Shaping a minibinder against a Holliday junction resolvase

The target is a Holliday junction resolvase, modelled with this sequence: MTTAIETRYAGCHFRSRIEARWAVLFDHLGVGWEYEPQGFVLPSGPYLPDFRLDLGDGVWWEVKGKHPTLEERAALFDLVLETGIVGYIAWGGIPRDFTEESRISDAMGNRVRWFVTSRSVGWTPEDFDHAGVDHPRLFEAYTAARSARFDSAAA

The starting binder has 65 residues: MIRFKVKMYMPQDDGTARALLEDEDGNKWRGTVVIDGDITQDELEDLINEEAAADSPYLTYERIR

Structure prediction before any mutation:
Amino acid sequence: MTTAIETRYAGCHFRSRIEARWAVLFDHLGVGWEYEPQGFVLPSGPYLPDFRLDLGDGVWWEVKGKHPTLEERAALFDLVLETGIVGYIAWGGIPRDFTEESRISDAMGNRVRWFVTSRSVGWTPEDFDHAGVDHPRLFEAYTAARSARFDSAAA
Amino acid sequence: MIRFKVKMYMPQDDGTARALLEDEDGNKWRGTVVIDGDITQDELEDLINEEAAADSPYLTYERIR
Repeated sequence: MTTAIETRYAGCHFRSRIEARWAVLFDHLGVGWEYEPQGFVLPSGPYLPDFRLDLGDGVWWEVKGKHPTLEERAALFDLVLETGIVGYIAWGGIPRDFTEESRISDAMGNRVRWFVTSRSVGWTPEDFDHAGVDHPRLFEAYTAARSARFDSAAA
Repeated sequence: MIRFKVKMYMPQDDGTARALLEDEDGNKWRGTVVIDGDITQDELEDLINEEAAADSPYLTYERIR
């Protein structure tokens, strides 16, 4: 039997600690988010996205423990086409800093990294030399998310 | 005449590509177009717009919501 560890943060009950850590990161970056906002019936089957982010027209943010399979990537793209909202998959947890290889990709497998500027937060292709990928606020957000402690008691 | 930007795309095993499209007014569309082998995003965008202008049977597209 898999024992779910109830992880409470920001008035939400997360299915895993890594999902809660992403929420901490979003809060530190000032990115609005909703956890599991709605389910969909897609060509690939039933789908419940982990997060919708309040950036641009919206962004789907999917959290995985491991590198996504082709099936998981195809399901994300079905969601993108169903909703008209772009999506990313993040795997392997919160990075320590910008020097790690990116573990965030779109459905095609094109990798991206977070960036922060004085005016915006967003994603840039992994191989693009963007000054905002090592911004101090981003490092602080990574650190906060990685070091966060969560109450495992029922809220 | 509708002009599209390709926002994201995914080639399929069946010789097509599926794409999230955006028109000049910011409306979102989904499309499927027949492709010939590997294709870049810029090439796909050109192809979709050529096929749309020609009212081609090799492109289908529809408004999302």

Every structure and effect described here comes from a computer prediction of the interface, and none has been measured.

Round 1 pairs M10K with K28F and is predicted to weaken binding. Met10, on the binder's first strand, lies against target Arg73, Ala74, Phe77 and Ala107, while Lys28, on the third strand, forms a salt bridge with target Asp57. The variant cannot be placed reliably on the target. Putting a charge into a largely nonpolar patch could be responsible, as could losing the salt bridge, and this round cannot separate the two. The starting design stays.

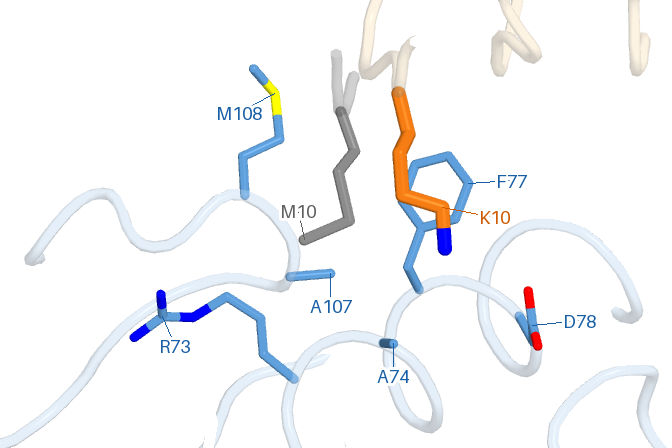
M10K is shown with the old side chain in gray, the new one in orange, and target residues including Arg73, Ala74, Phe77 and Ala107 in blue. The close-ups each come from a single predicted structure, whose polar contacts are dashed; the text follows the consensus of the predictions, so the two can differ.

In round 2, L20A underperforms the starting design in silico. Leu20 sits on the binder's second strand and rests on target Val80 and Gly84. With alanine there, no dependable binding mode emerges. A methyl group is probably too short to cover the surface that leucine reaches, and Leu20 is retained.

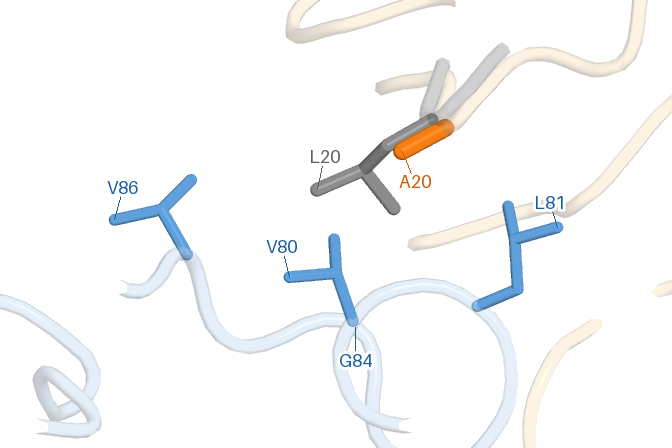
L20A is shown beside target Val80, Leu81, Gly84 and Val86.

Round 3 tries A19L, which is predicted to destabilize the complex. Ala19, also on the binder's second strand, only grazes target Phe77 and Leu81, yet the leucine variant has no well-defined position on the target. Neighbouring side chains on a strand point in opposite directions, so the larger residue may crowd the binder's own fold, although the contacts do not establish this. Alanine remains.

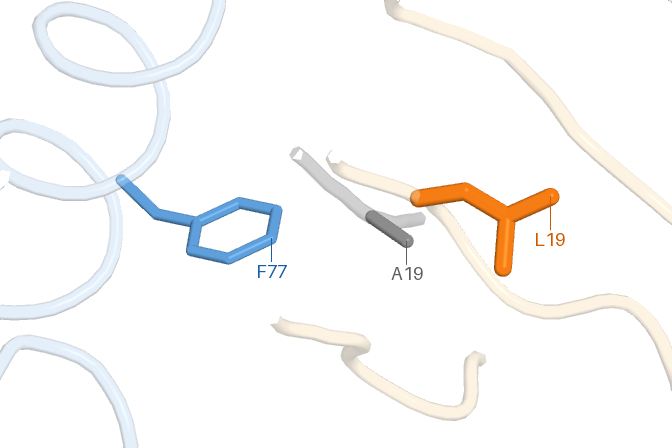
A19L is shown with target Phe77.

Round 4 combines Y9W and Y58K, and the pair is predicted to strengthen binding. On the binder's first strand, Trp9 leans on target Met108 as tyrosine did. Binder position 58, in a loop, makes no lasting target contact with either side chain. Elsewhere, binder Met10 now reaches target Met108 and binder Arg65 gains a hydrogen bond to the backbone of target Gly84, while binder Arg30 loses its packing against target Leu81. The broader indole ring may cover methionine better, but neither substitution is tested alone. Both enter the best design so far.

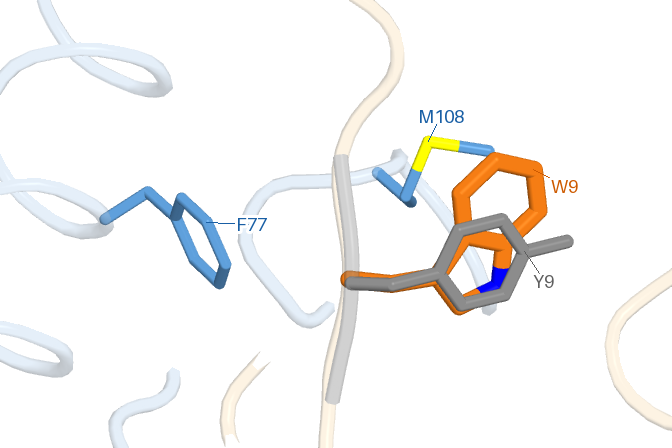
Y9W is shown near target Phe77 and Met108.

K28T and R30H, made together in round 5, are expected to hurt badly. Both replace polar anchors on the binder's third strand: Lys28 pairs with target Asp57, and Arg30 donates a hydrogen bond to the backbone of target Leu81. The prediction finds no convincing arrangement for the variant. Threonine and histidine are shorter and carry little or no charge, so they plausibly cannot maintain these links. Neither is kept.

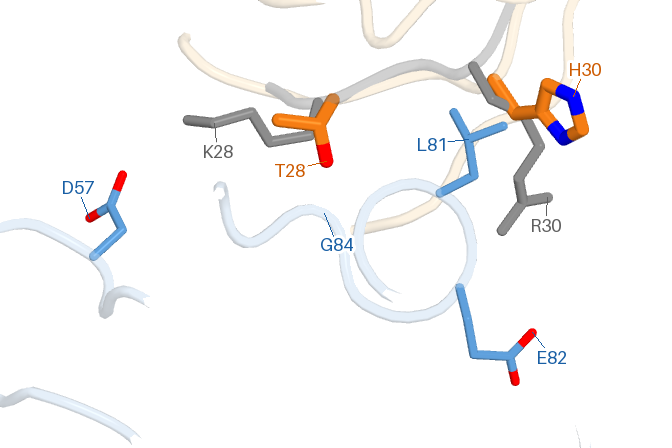
R30H and K28T are shown with target Asp57, Leu81, Glu82 and Gly84.

Round 6 introduces L20E and K28Y, which are predicted to destabilize the complex severely. Glutamate brings a negative charge to where binder Leu20 met target Val80 and Gly84, and tyrosine lacks the positive charge that paired binder Lys28 with target Asp57. Burying a carboxylate without a partner is generally costly, but the variant's placement is too uncertain to say which substitution matters more. The round 4 design stands.

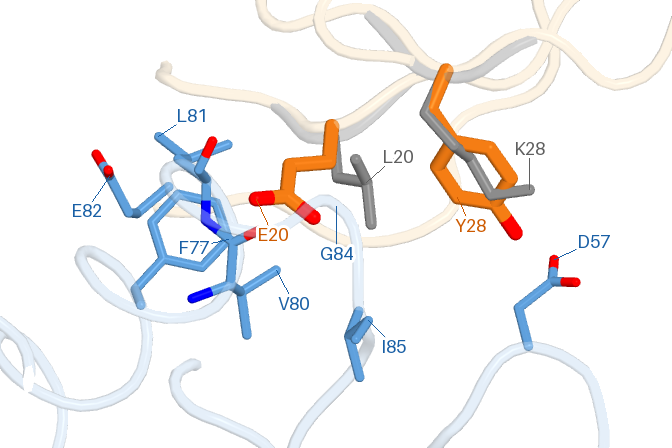
L20E and K28Y are overlaid on the earlier design's pose, near target residues including Asp57, Val80 and Gly84.

In round 7, R18K outperforms the best design so far in silico. Arg18, on the binder's second strand, lies across target Phe77 and Leu81 and forms a salt bridge with target Asp78. Lysine keeps the nonpolar contacts and gives up the bridge. That ion pair therefore appears dispensable, and the hydrocarbon part of the side chain may be what counts here, though the contacts do not show why lysine does better. Lys18 is carried forward.

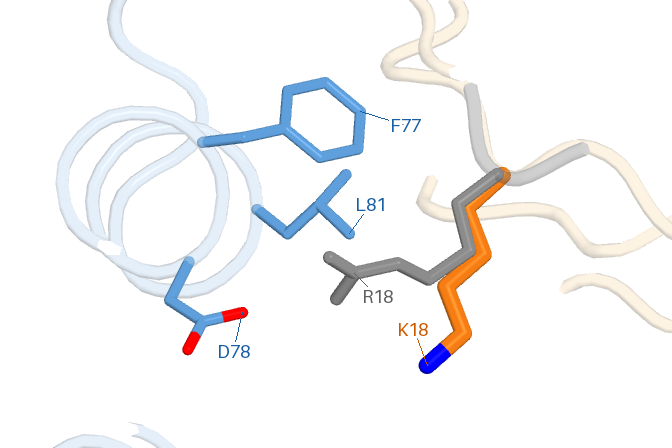
R18K is shown against target Phe77, Asp78 and Leu81.

Round 8 makes the substitution K7R, and it is expected to hurt. Lys7, on the binder's first strand, brushes target Val86, whereas arginine holds no consistent contact. Binder Met8 also loses touch with target Tyr88, and binder Glu22 is no longer close to the like-charged target Asp57. A small shift of the binder may cost more in packing than it saves in repulsion. The substitution is dropped.

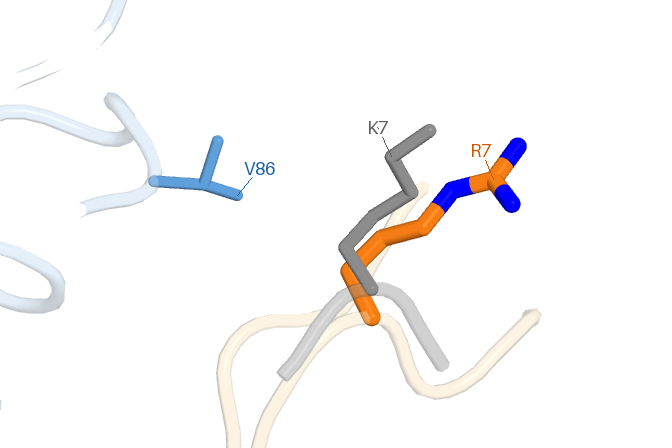
K7R is shown next to target Val86.

With L20R in round 9, binding is predicted to weaken sharply. The binder's nonpolar contact with target Val80 and Gly84 is handed to a long, charged side chain, and no trustworthy bound structure results. Because this substitution comes alone, it suggests that the site tolerates a bulky, strongly hydrated group poorly. Leucine stays.

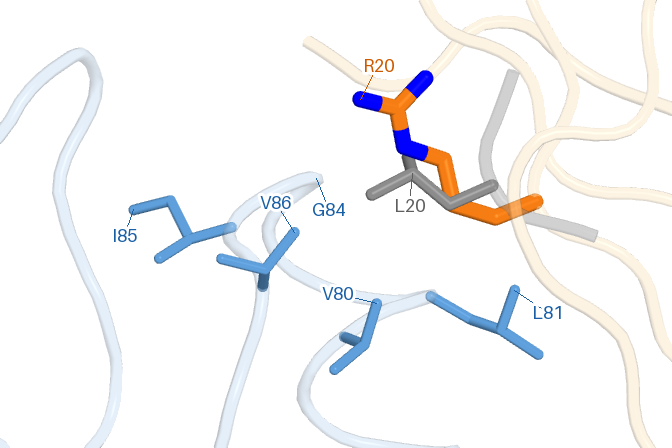
L20R is shown among target Val80, Leu81, Gly84, Ile85 and Val86.

Round 10 joins K18E to L20H and underperforms in silico by a wide margin. The original binder residues together cover target Phe77, Val80, Leu81 and Gly84, and without them the model cannot settle on a complex. Glutamate may be repelled by target Asp78, and histidine may be too polar or rigid to stand in for leucine. Either could explain the result, and both are discarded.

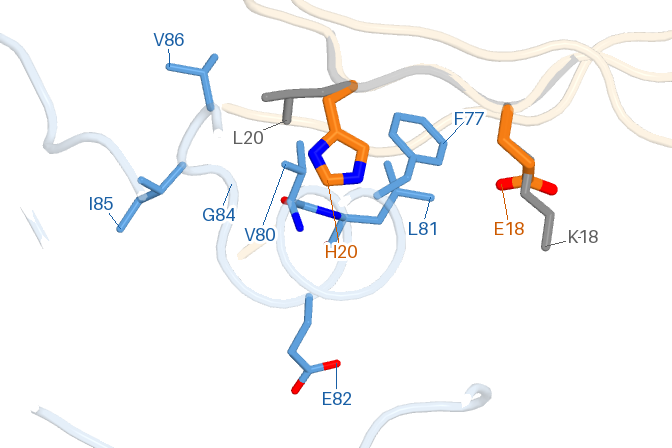
L20H and K18E are overlaid on the earlier design's pose, near target residues including Phe77, Val80, Leu81 and Gly84.

W9L, in round 11, is predicted to destabilize the complex greatly. Binder Trp9 rests on target Met108, and with leucine in its place the binder's position becomes uncertain. Being hydrophobic seems insufficient here. Tyrosine and tryptophan both support the contact, which points to a need for a broad aromatic face, a common partner for methionine. Trp9 is retained.

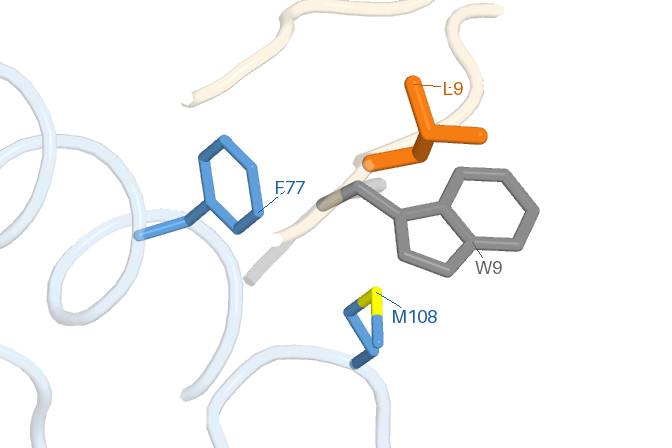
W9L is shown with target Phe77 and Met108.

Round 12 tests K7L, which is expected to help. Binder Lys7 made only glancing contact with target Val86, and leucine has no persistent target contact in this model, so the interface does not explain the gain. Removing a charge near a nonpolar surface or steadying the first strand are both possibilities. Leu7 joins the best design so far.

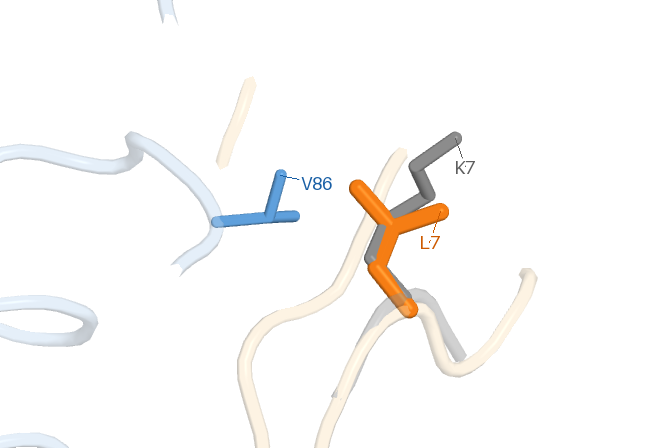
K7L is shown beside target Val86.

In round 13, R30K leaves predicted binding about the same. Binder Arg30 hydrogen-bonds to the backbone of target Leu81, which lysine only just reaches, while binder Met8 picks up a contact with target Gly87. The changes may offset each other, or the hydrogen bond may contribute little. With no clear gain, Arg30 stays.

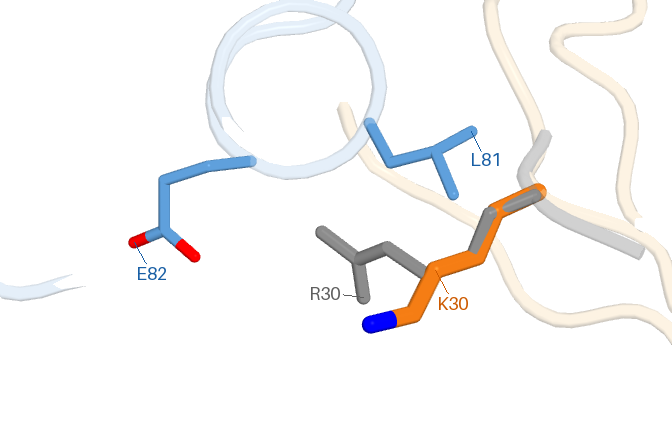
R30K is shown near target Leu81 and Glu82.

Round 14 brings M8Q, and the substitution is predicted to stabilize the complex. Met8, on the binder's first strand, touches target Val80, Val86, Tyr88 and Asp106. Of these, glutamine keeps only Val86, but it adds a hydrogen bond to the backbone of target Gly87. A well-placed polar bond to the edge of a target strand appears to be worth more here than methionine's wider packing. Gln8 is adopted.

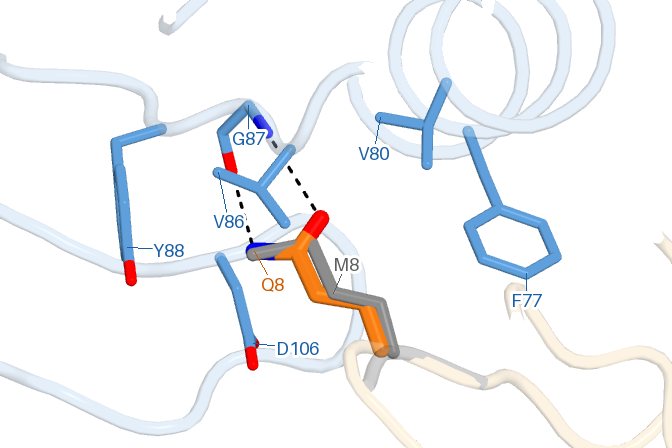
M8Q is shown with target residues including Val80, Val86, Gly87, Tyr88 and Asp106.

L20M, in round 15, performs on a par with the best design so far in silico. Methionine preserves the contacts with target Val80 and Gly84 and extends to target Ile85 and Val86, and binder Arg65 gains a hydrogen bond to the backbone of target Asp57. The site seems to accept another nonpolar side chain of similar size, but extra contacts do not automatically make a better design. Leu20 remains.

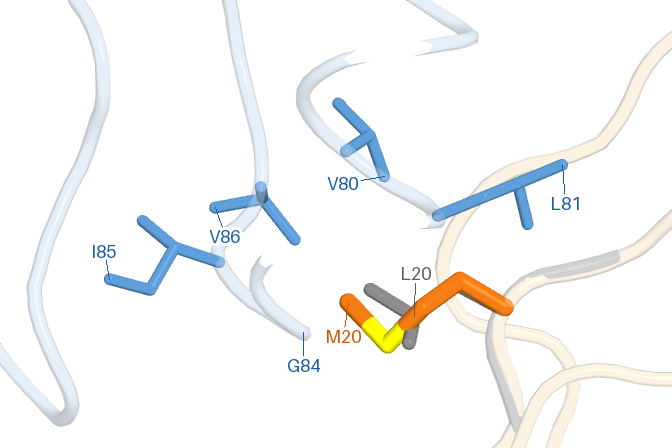
L20M is shown among target Val80, Leu81, Gly84, Ile85 and Val86.

Round 16 tries R65K, which is expected to make little difference. Arg65, at the binder's C-terminus, only skims target Thr83, Gly84 and Ile85. Lysine makes no stable contact, and neighbouring binder Ile64 slips away from target Thr83. This end of the chain probably bears little of the load, and the substitution is not taken up.

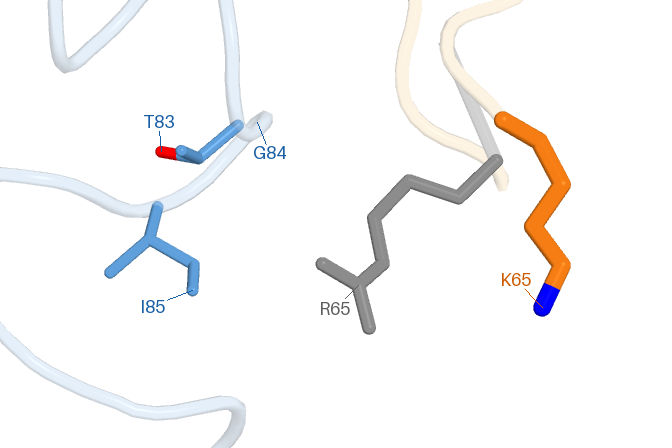
R65K is shown near target Thr83, Gly84 and Ile85.

Round 17 combines P11Y with L20Y and is predicted to weaken binding drastically. Pro11, on the binder's first strand, sits against target Met108, a contact that tyrosine fails to keep. Binder Tyr20 touches target Phe77, Val80, Leu81 and Gly84 and hydrogen-bonds to the Gly84 backbone. Meanwhile binder Leu7 and Gln8 leave target Val86, and Gln8 loses its bond to target Gly87, meeting target Phe77 and Met108 instead. Binder Met10 gains target Ala74. The first strand appears to be displaced, though either tyrosine could be the cause. Neither is kept.

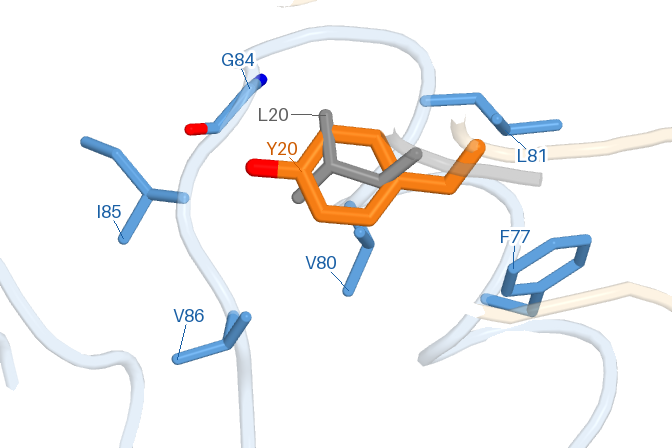
L20Y is shown with target residues including Phe77, Val80, Leu81 and Gly84.

The best design overall is the one from round 14. It carries K7L, M8Q, Y9W, R18K and Y58K, far outperforms the starting design in silico, and has a confidently predicted interface.

Its sequence is: MIRFKVLQWMPQDDGTAKALLEDEDGNKWRGTVVIDGDITQDELEDLINEEAAADSPKLTYERIR

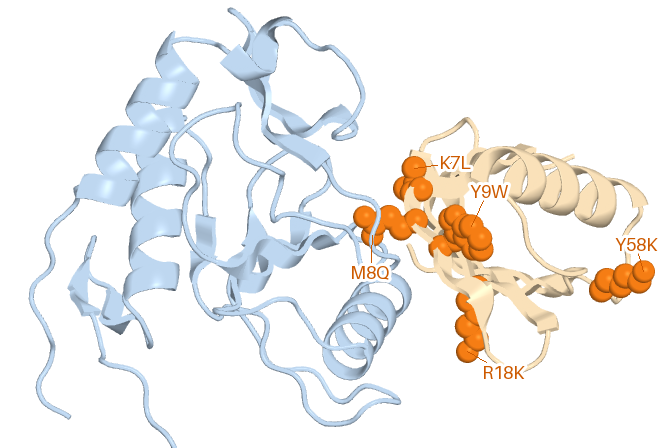
The whole final complex is shown with the target in pale blue, the binder in pale orange, and side chains that differ from the start as orange spheres.

For this target, the predictions favor a binder whose strands cover the nonpolar surface formed by target Phe77, Val80, Leu81, Val86 and Met108. On the binder's first strand, they favor a large aromatic at position 9, with Met10 and Pro11 joining it around target Met108, and glutamine at position 8 to bond with the backbone of target Gly87. At binder position 7, leucine, which meets target Val86 in the final model, is preferred over lysine or arginine. On the second strand, they favor lysine at position 18 across target Phe77 and Leu81, and a medium-sized nonpolar residue, leucine or methionine, at position 20.

On the binder's third strand, arginine and lysine serve about equally at position 30. Keeping Lys28 opposite target Asp57 looks prudent, although it is only ever replaced alongside another residue. The predictions disfavor shrinking or charging binder position 20, and putting leucine at position 9 or 19. Rings at position 20, lysine at 10, tyrosine at 11 and glutamate at 18 are also suspect, with the caution that each appears only in a paired substitution.